The surface this nanobody covers is made of a proline-containing loop, a stretch of strand bearing a phenylalanine, and an acidic helix with the residues that follow it. It belongs to a DUF2283 domain-containing protein from Gemmatimonadota.

Target sequence: MPKDRAIFQDEQERSWLVEIQYGHPSPTELGIYAARFQCPEDPAEPVRVGFIQIDAIEQDDEEALRDALAESDPASAIG

Starting nanobody: EVQLLESGGGEVQPGGSLRLSCAASGFTEITLFESWYRQAPGKQREWVSVIYGSGSTEYAESVKGRFTISRDNAKNTLYLQMSSLRAEDTAVYYCAKVVGRTPGVARRYWGQGTLVTVKP

A model of the two together, with the target as the first chain:
């Protein structure tokens, strides 16, 4: 089974879970997938949605995971 | 300053057609894909269609065969041709552009939306 989730820390040392969201449009031929980010340690932090290169998940590339989180949107703002 | 500006919305009878446009300006990053979303009153925004940098397209099942996404690179403009419109197609339609920032990082930008109303 390919790795489709990762846990990483943001710059405030909070843990985030990133998961690939299947069934959403993304250019998977380029290795880019729709992704959902959650911070269970902080209930005030909304679920976020964005995009992630699958290699960042496979390699636990924390810098890339943080960058993708920074470019994400709150799921509630999208609707 | 990046901008996406939708136009072409309006009122139309069932079975009618509309063409939506989304003019892009200020983007310097590589476009990975562009898409249309819609949001009906009281509902969550839903994906409608996508066109990738390769030219490949995909559609939500509810619009397949009735809507066509395309782009004009010379005008830097994304289109959605809507045909055989139904009352359930009434929504604010949004374009979105996803660009690459750095390797492995992408960001989505949204337009302001354009209203499509299919009257009974």
């Amino acid at each position: 089974m390919p790795k489709d989730r990762a846990i990483f820390q943001d710059e405030q040392e909070r843990s985030w879970l990133v998961e690939i969201q299947y069934g959403h449009p993304s250019p998977t031929e380029l290795g880019i997938y729709a992704a959902r980010f959650q911070c269970p340690e902080d209930p005030a932090e909304p679920v976020r949605v964005g995009f992630i290169q699958i290699d960042a998940i496979e390699q636990d590339d924390e810098e890339a995971l943080r960058d993708a989180l920074a470019e994400s949107d709150p799921a509630s703002a999208i609707g | 300053e990046v901008q996406l500006l939708e136009s072409g919305g309006g009122e139309v009878q069932p079975g009618g057609s509309l063409r939506l446009s989304c003019a892009a300006s200020g983007f310097t990053e590589i476009t990975l894909f562009e898409s249309w979303y819609r949001q009906a009153p009281g509902k969550q925004r839903e994906w409608v269609s996508v066109i990738y940098g390769s030219g490949s397209t995909e559609y939500a099942e509810s619009v397949k065969g009735r809507f066509t996404i395309s782009r004009d690179n010379a005008k830097n403009t994304l289109y959605l041709q809507m045909s055989s419109l139904r009352a359930e197609d009434t929504a604010v339609y949004y374009c979105a552009k996803v660009v690459g920032r750095t390797p492995g990082v992408a960001r989505r930008y949204w337009g302001q939306g354009t209203l499509v109303t299919v009257k009974p």

All structures and outcomes here come from computation, with nothing measured at the bench. Numbering runs sequentially along each chain, without an antibody scheme.

At the start, the binder's Phe33, Trp47, Val50 and Tyr52 cover the target's Pro25–Pro27 loop. CDR3 meets target Phe51, Gln53 and the helix around Glu71, while framework Arg45 and Trp110 rest on target Ile78. This design is the current lead until a candidate beats it.

## Candidate 1

Can you say whether p.Phe33Pro/p.Val98Ile raises binding? It doesn't; predicted binding falls. In the current lead, Phe33 of CDR1 spans target Ser26, Pro27 and Phe51, and Val98 of CDR3 also meets Phe51. The candidate cannot be placed reliably. Proline may cost reach and constrain the backbone, but isoleucine could share the blame.

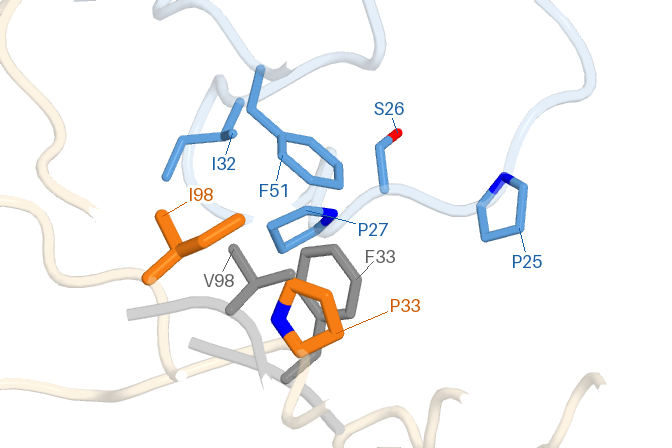
The p.Phe33Pro/p.Val98Ile edits, with old side chains gray, new ones orange, and target residues, including Pro27 and Phe51, blue. In every panel, a dashed line is a polar contact in that particular model; only those that persist from model to model count as bonds in the text.

## Candidate 2

Would you expect p.Phe33Arg/p.Arg108Leu to damage the interface? Yes, modelled binding suffers. Both original side chains lie against target Phe51, and no dependable pose shows where their replacements go. A charge at binder position 33 may suit that largely nonpolar patch poorly, though its effect is not isolated.

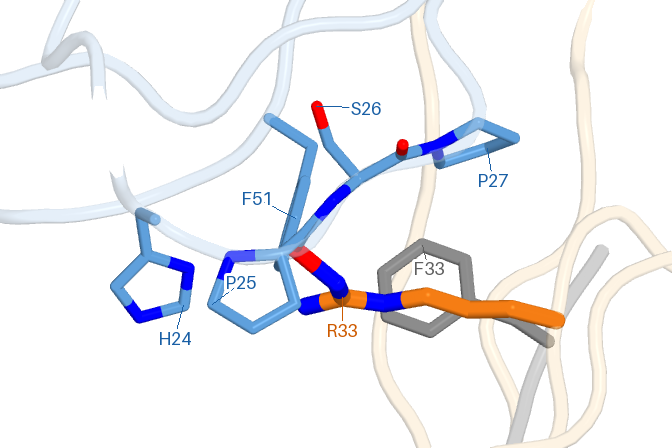
The p.Phe33Arg edit beside target His24 to Pro27 and Phe51.

## Candidate 3

What is your call on p.Phe33Met/p.Gly104Thr: keep, cut, or indifferent? Keep; predicted binding improves greatly, and this becomes the current lead. Met33 retains the ring's partners and adds target Pro25, perhaps because a flexible nonpolar chain follows the loop more closely. In CDR3, Thr104 leans against target Gln53, where glycine offers a backbone hydrogen bond. Either edit, or both, could supply the gain.

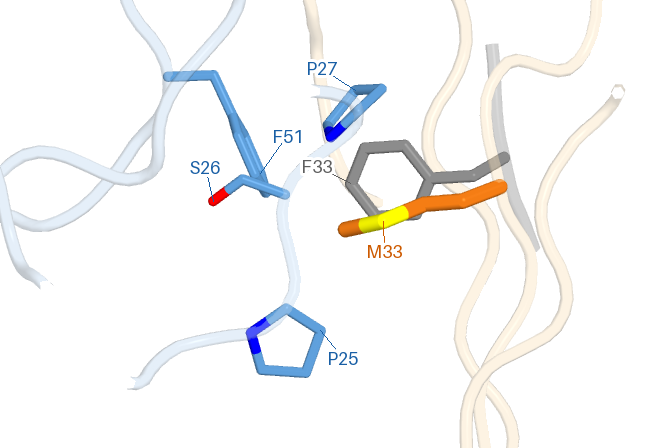
The p.Phe33Met edit with target Pro25, Ser26, Pro27 and Phe51.

## Candidate 4

Does p.Leu32Val/p.Val105Glu compromise binding relative to the current lead? Yes, severely, the prediction says. Binder Leu32 sits on target Pro27, and Val105 on target Asp67 and Glu71. The new arrangement is uncertain, but glutamate would plausibly be repelled by those acids, and the shorter valine might fall short of the proline.

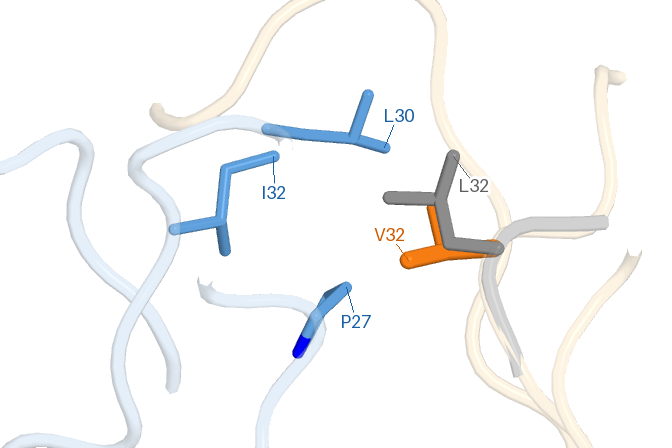
The p.Leu32Val edit, laid onto the earlier pose, near target Pro27, Leu30 and Ile32.

## Candidate 5

Does the p.Tyr52Leu variant bind less or more avidly than the current lead? Less avidly, as computed. This CDR2 position gives up target Ser26 and Pro27 and meets Glu29 instead. Aromatic rings stack well against proline, so a leucine beside a carboxylate is probably a poor exchange.

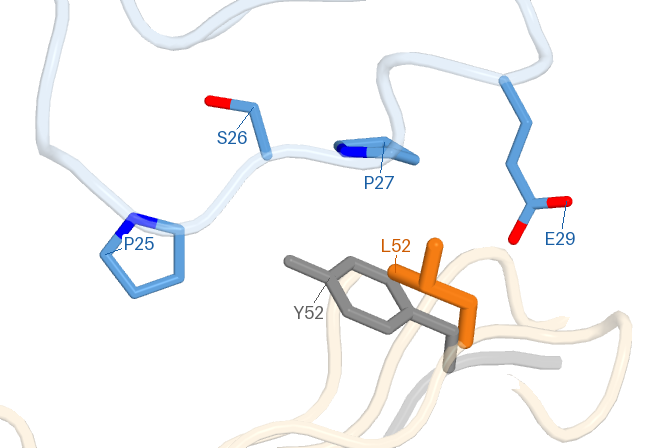
The p.Tyr52Leu edit with target Ser26, Pro27 and Glu29.

## Candidate 6

Is binding gained or reduced with p.Tyr52Phe/p.Ser54Asp? Reduced, by a wide predicted margin, and no trustworthy pose emerges. Phenylalanine preserves the ring that meets target Ser26 and Pro27. Binder Ser54, however, grazes target Glu29, so suspicion falls on aspartate for bringing like charges together.

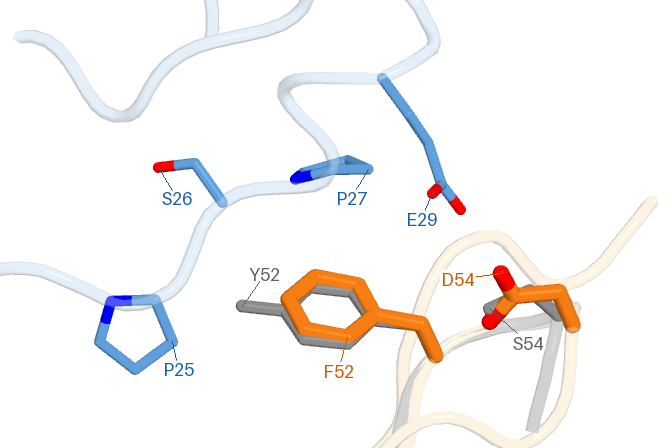
The p.Tyr52Phe/p.Ser54Asp edits, laid onto the earlier pose, near target Pro27 and Glu29.

## Candidate 7

Does p.Val50Trp/p.Arg108Trp raise binding? It doesn't; it lowers the computed affinity. Trp50 extends valine's contact with target Pro25 to Ser26 and Pro27, and Trp108 stays on target Phe51. But the binder shifts: its Leu32 leaves Pro27, and its Met33 leaves Pro25 and Ser26. New contacts, including a salt bridge from binder Arg45 to target Asp73, apparently fail to repay that disruption.

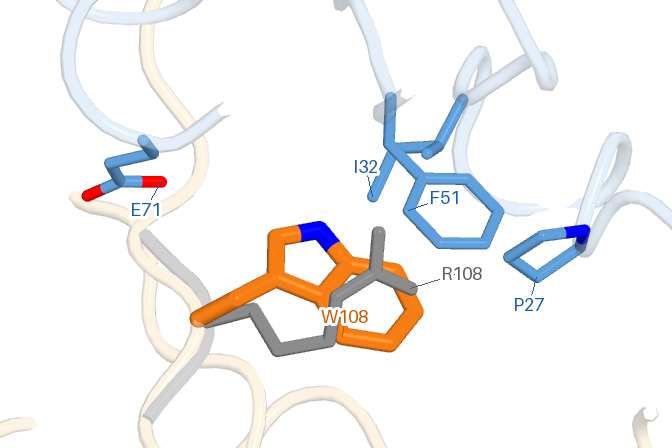
The p.Arg108Trp edit near target Phe51 and Glu71, with the old binder laid onto the new pose.

## Candidate 8

Can you tell whether p.Gly53Ala damages the interface? No damage is predicted; binding likely holds. Neither residue at this CDR2 position keeps a lasting contact with the target, so the added methyl seems to have little to do. The current lead retains glycine.

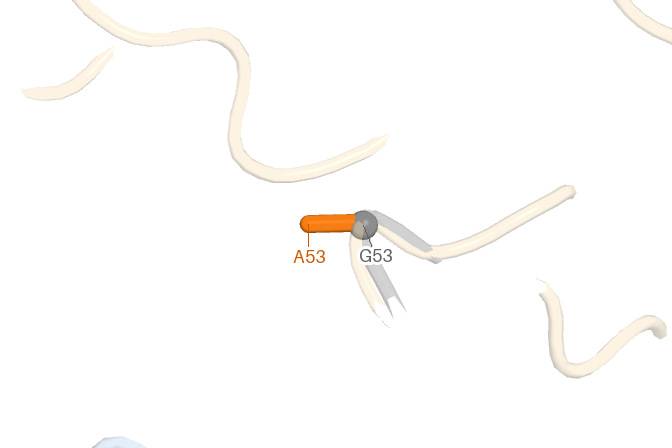
The p.Gly53Ala edit, with no target residue near enough to draw.

## Candidate 9

Keep, cut, or indifferent for p.Thr31Ile/p.Thr104Tyr? Indifferent; modelled binding is flat. Binder position 31 has no consistent target partner before or after. Tyr104 lies against target Gln53, bonds to its backbone and reaches Ala64, yet the wider contact brings the pair no clear advantage. The current lead stands.

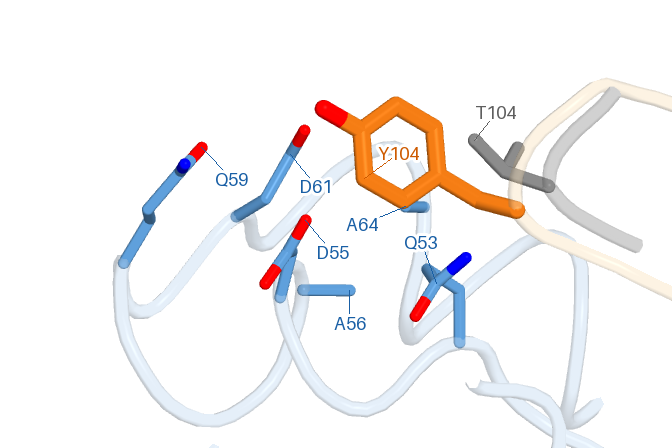
The p.Thr104Tyr edit among target residues including Gln53 and Ala64.

## Candidate 10

Does p.Met33Val compromise binding? Yes, it is predicted to. Methionine touches target Pro25, Ser26, Pro27 and Phe51, whereas valine holds on to none of them. Both are nonpolar, so this single edit suggests that the position needs reach as well as hydrophobicity.

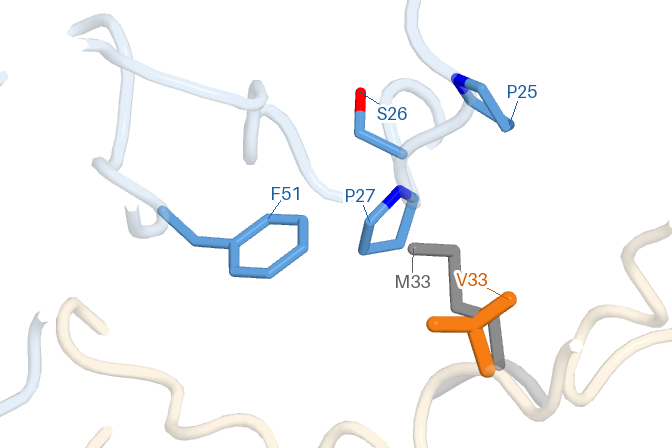
The p.Met33Val edit with target Pro25 to Pro27 and Phe51.

## Candidate 11

Would p.Val105Ser/p.Ala106Lys bind less or more avidly than the current lead? Less avidly, in the model. Ser105 only skims target Asp67 and Glu71, which valine presses against. Lys106 keeps alanine's contact with target Phe51 and adds Ile32, but binder Leu32 and Met33 lose target Pro27, and Thr104 trades target Gln53 for Ala64. Looser packing on helix and loop may explain the decline.

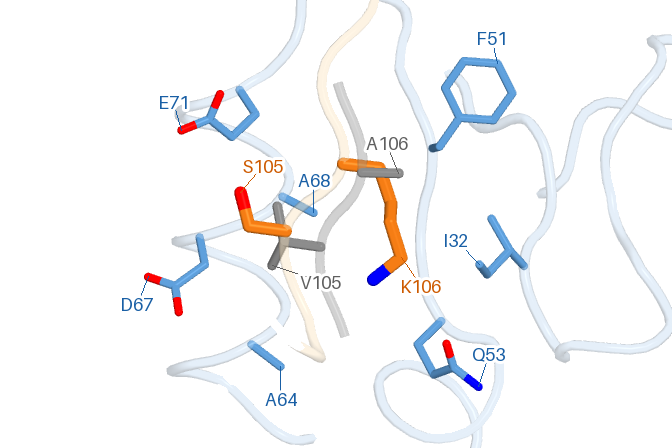
The p.Val105Ser/p.Ala106Lys edits with target Ile32, Phe51, Asp67 and Glu71.

## Candidate 12

Is binding gained or reduced with p.Gly100Leu? Gained, by prediction, and Leu100 joins the current lead. Glycine has no stable partner here, and leucine merely brushes target Ile32, while binder Arg107 loses its salt bridge to target Asp73. These contacts do not explain the gain; leucine might restrict the flexibility of CDR3.

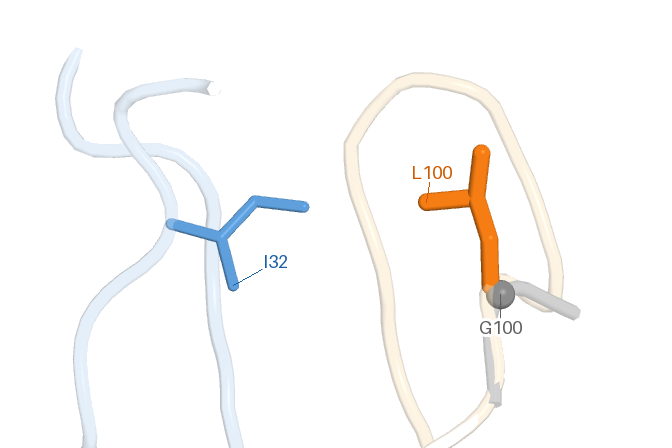
The p.Gly100Leu edit beside target Ile32.

## Candidate 13

Would you say p.Tyr52Phe/p.Ala106Tyr raises binding? It doesn't; computed binding stays level, and neither edit is kept. Phe52 retains target Pro27 and meets Ser26, hinting that the ring matters more than the hydroxyl. Tyr106 spreads beyond target Phe51 to Ile32, Ile52 and Gln53, hydrogen-bonding to the last. Losses may offset this: binder Leu32 and Met33 leave Pro27, and Thr104 loses the backbone bond to Gln53 that it makes in the current lead.

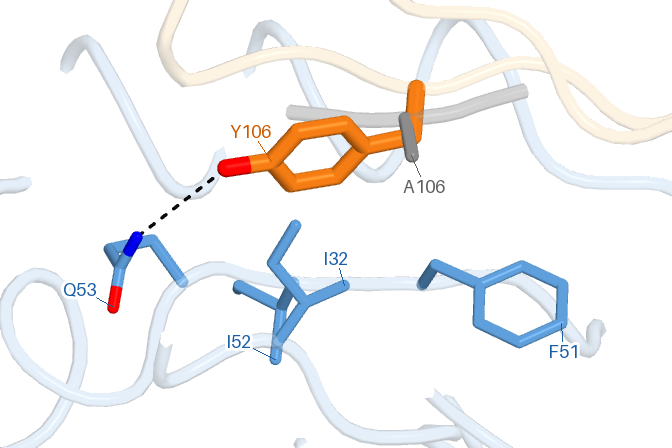
The p.Ala106Tyr edit with target Ile32, Phe51, Ile52 and Gln53.

## Candidate 14

Would you expect p.Thr104Tyr/p.Ala106Gly to damage the interface? No, predicted binding benefits, and both edits enter the current lead. Tyr104 keeps threonine's packing and backbone bond with target Gln53 and adds Ala64. Gly106 replaces alanine's packing against target Phe51 with a hydrogen bond between backbones, and binder Arg108 gains a salt bridge to target Asp73. Glycine may let CDR3 settle along the strand. The flat result with Tyr104 in candidate 9 points toward glycine's contribution, but the backgrounds differ, so credit stays with the pair.

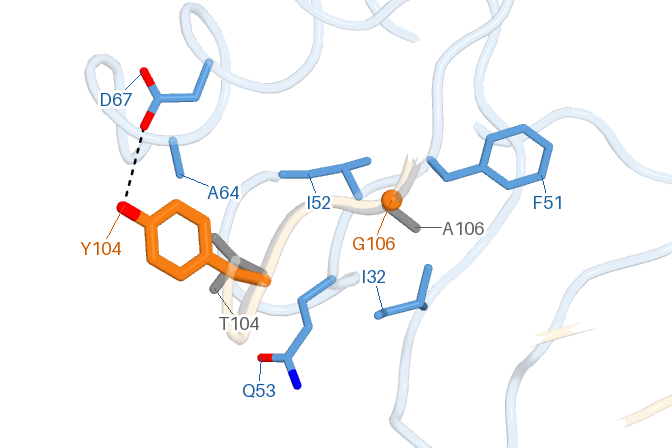
The p.Thr104Tyr/p.Ala106Gly edits with target Phe51, Gln53 and Ala64.

## Candidate 15

How would you call p.Gly106Phe/p.Arg108Tyr: keep, cut, or indifferent? Cut; modelled binding worsens sharply. Phe106 covers target Ile32 and Phe51 to Gln53 but forfeits glycine's backbone bond. Tyr108 stays on Phe51 yet, being uncharged, cannot keep the salt bridge to target Asp73. Binder Met33 also leaves the target loop, and new hydrogen bonds from binder Tyr37 and Tyr52 seem too little compensation.

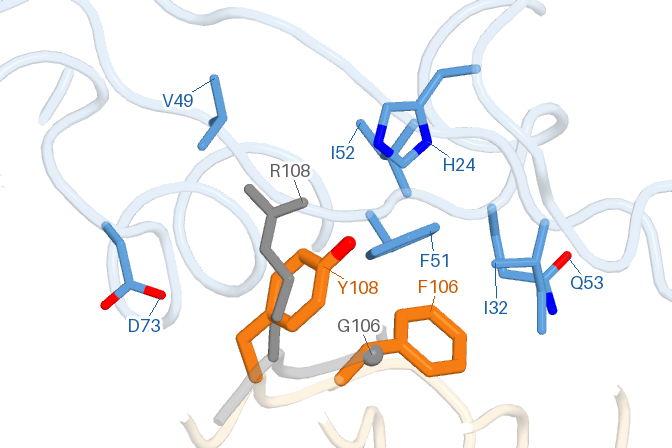
The p.Gly106Phe/p.Arg108Tyr edits with target Ile32, Phe51, Gln53 and Asp73.

## Candidate 16

Does p.Leu32Glu/p.Gly106Thr compromise binding relative to the current lead? Yes, the expected loss is large. With no reliable placement, we can only infer why. Glutamate puts a charge where leucine meets target Pro27, and branched threonine may disturb the backbone pairing with target Phe51.

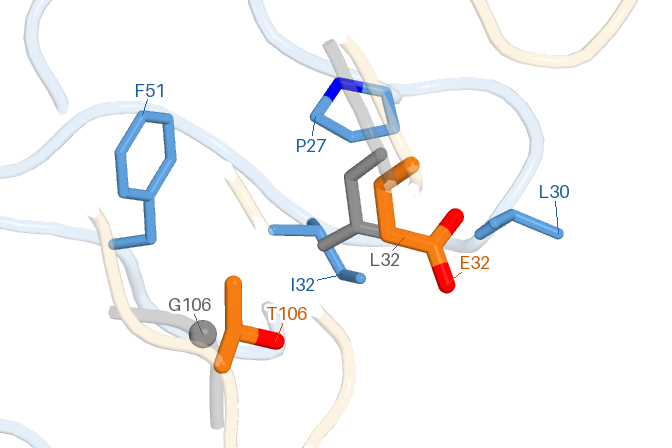
The p.Leu32Glu/p.Gly106Thr edits near target Pro27, Leu30, Ile32 and Phe51.

## Candidate 17

Does p.Leu32Asn/p.Gly106Leu bind less or more avidly than the current lead? Far less avidly, as predicted. Asn32 still meets target Pro27, and Leu106 touches target Pro27, Ile32 and Phe51, but glycine's backbone bond is gone. Binder Arg108 and Trp110 lose their links to target Asp73, although Arg107 picks up that acid and the backbone of Glu71. Added packing again appears not to replace the lost polar contacts.

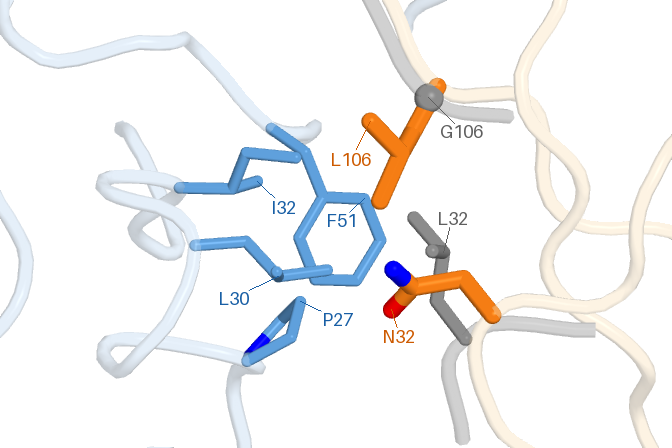
The p.Leu32Asn/p.Gly106Leu edits near target Pro27, Leu30, Ile32 and Phe51.

## What does this target want?

The best design is candidate 14, which carries p.Phe33Met/p.Gly100Leu/p.Gly104Tyr/p.Ala106Gly relative to the start. It is predicted to bind far better, with a confidently modelled interface.

Its sequence: EVQLLESGGGEVQPGGSLRLSCAASGFTEITLMESWYRQAPGKQREWVSVIYGSGSTEYAESVKGRFTISRDNAKNTLYLQMSSLRAEDTAVYYCAKVVLRTPYVGRRYWGQGTLVTVKP

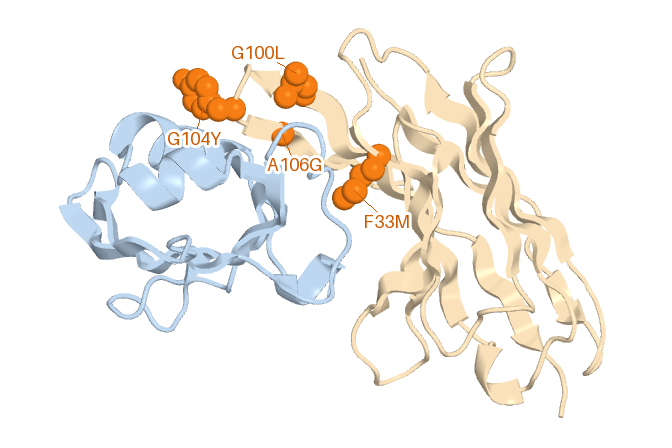
The whole final complex, with the target pale blue, the binder pale orange, and side chains that differ from the start as orange spheres.

Over the target's Pro25–Pro27 loop, the predictions favor a fitted, largely nonpolar cover: long, flexible methionine at binder position 33 and an aromatic ring at 52, supported by Leu32, Trp47 and Val50.

Along the strand, they favor backbone hydrogen bonds from binder Tyr104 and Gly106 to target Gln53 and Phe51, with binder Val98 and Arg108 against the Phe51 ring. Leucine at binder position 100 helps for reasons that remain unclear.

At the acidic helix and beyond, they favor nonpolar Val105 and positive charge on the binder: Arg101 and Arg107 pair with target Glu71, and Arg108 with Asp73. Framework Arg45 and Trp110 hold target Ile78.

The predictions argue against shortening binder residue 33 or removing the ring at 52. Less directly, since these edits come in pairs, they discourage acids at 32, 54 and 105, replacing Arg108, and giving up Gly106 for a larger residue. A side chain that touches more of the target is worth having only if the gain outweighs what it displaces.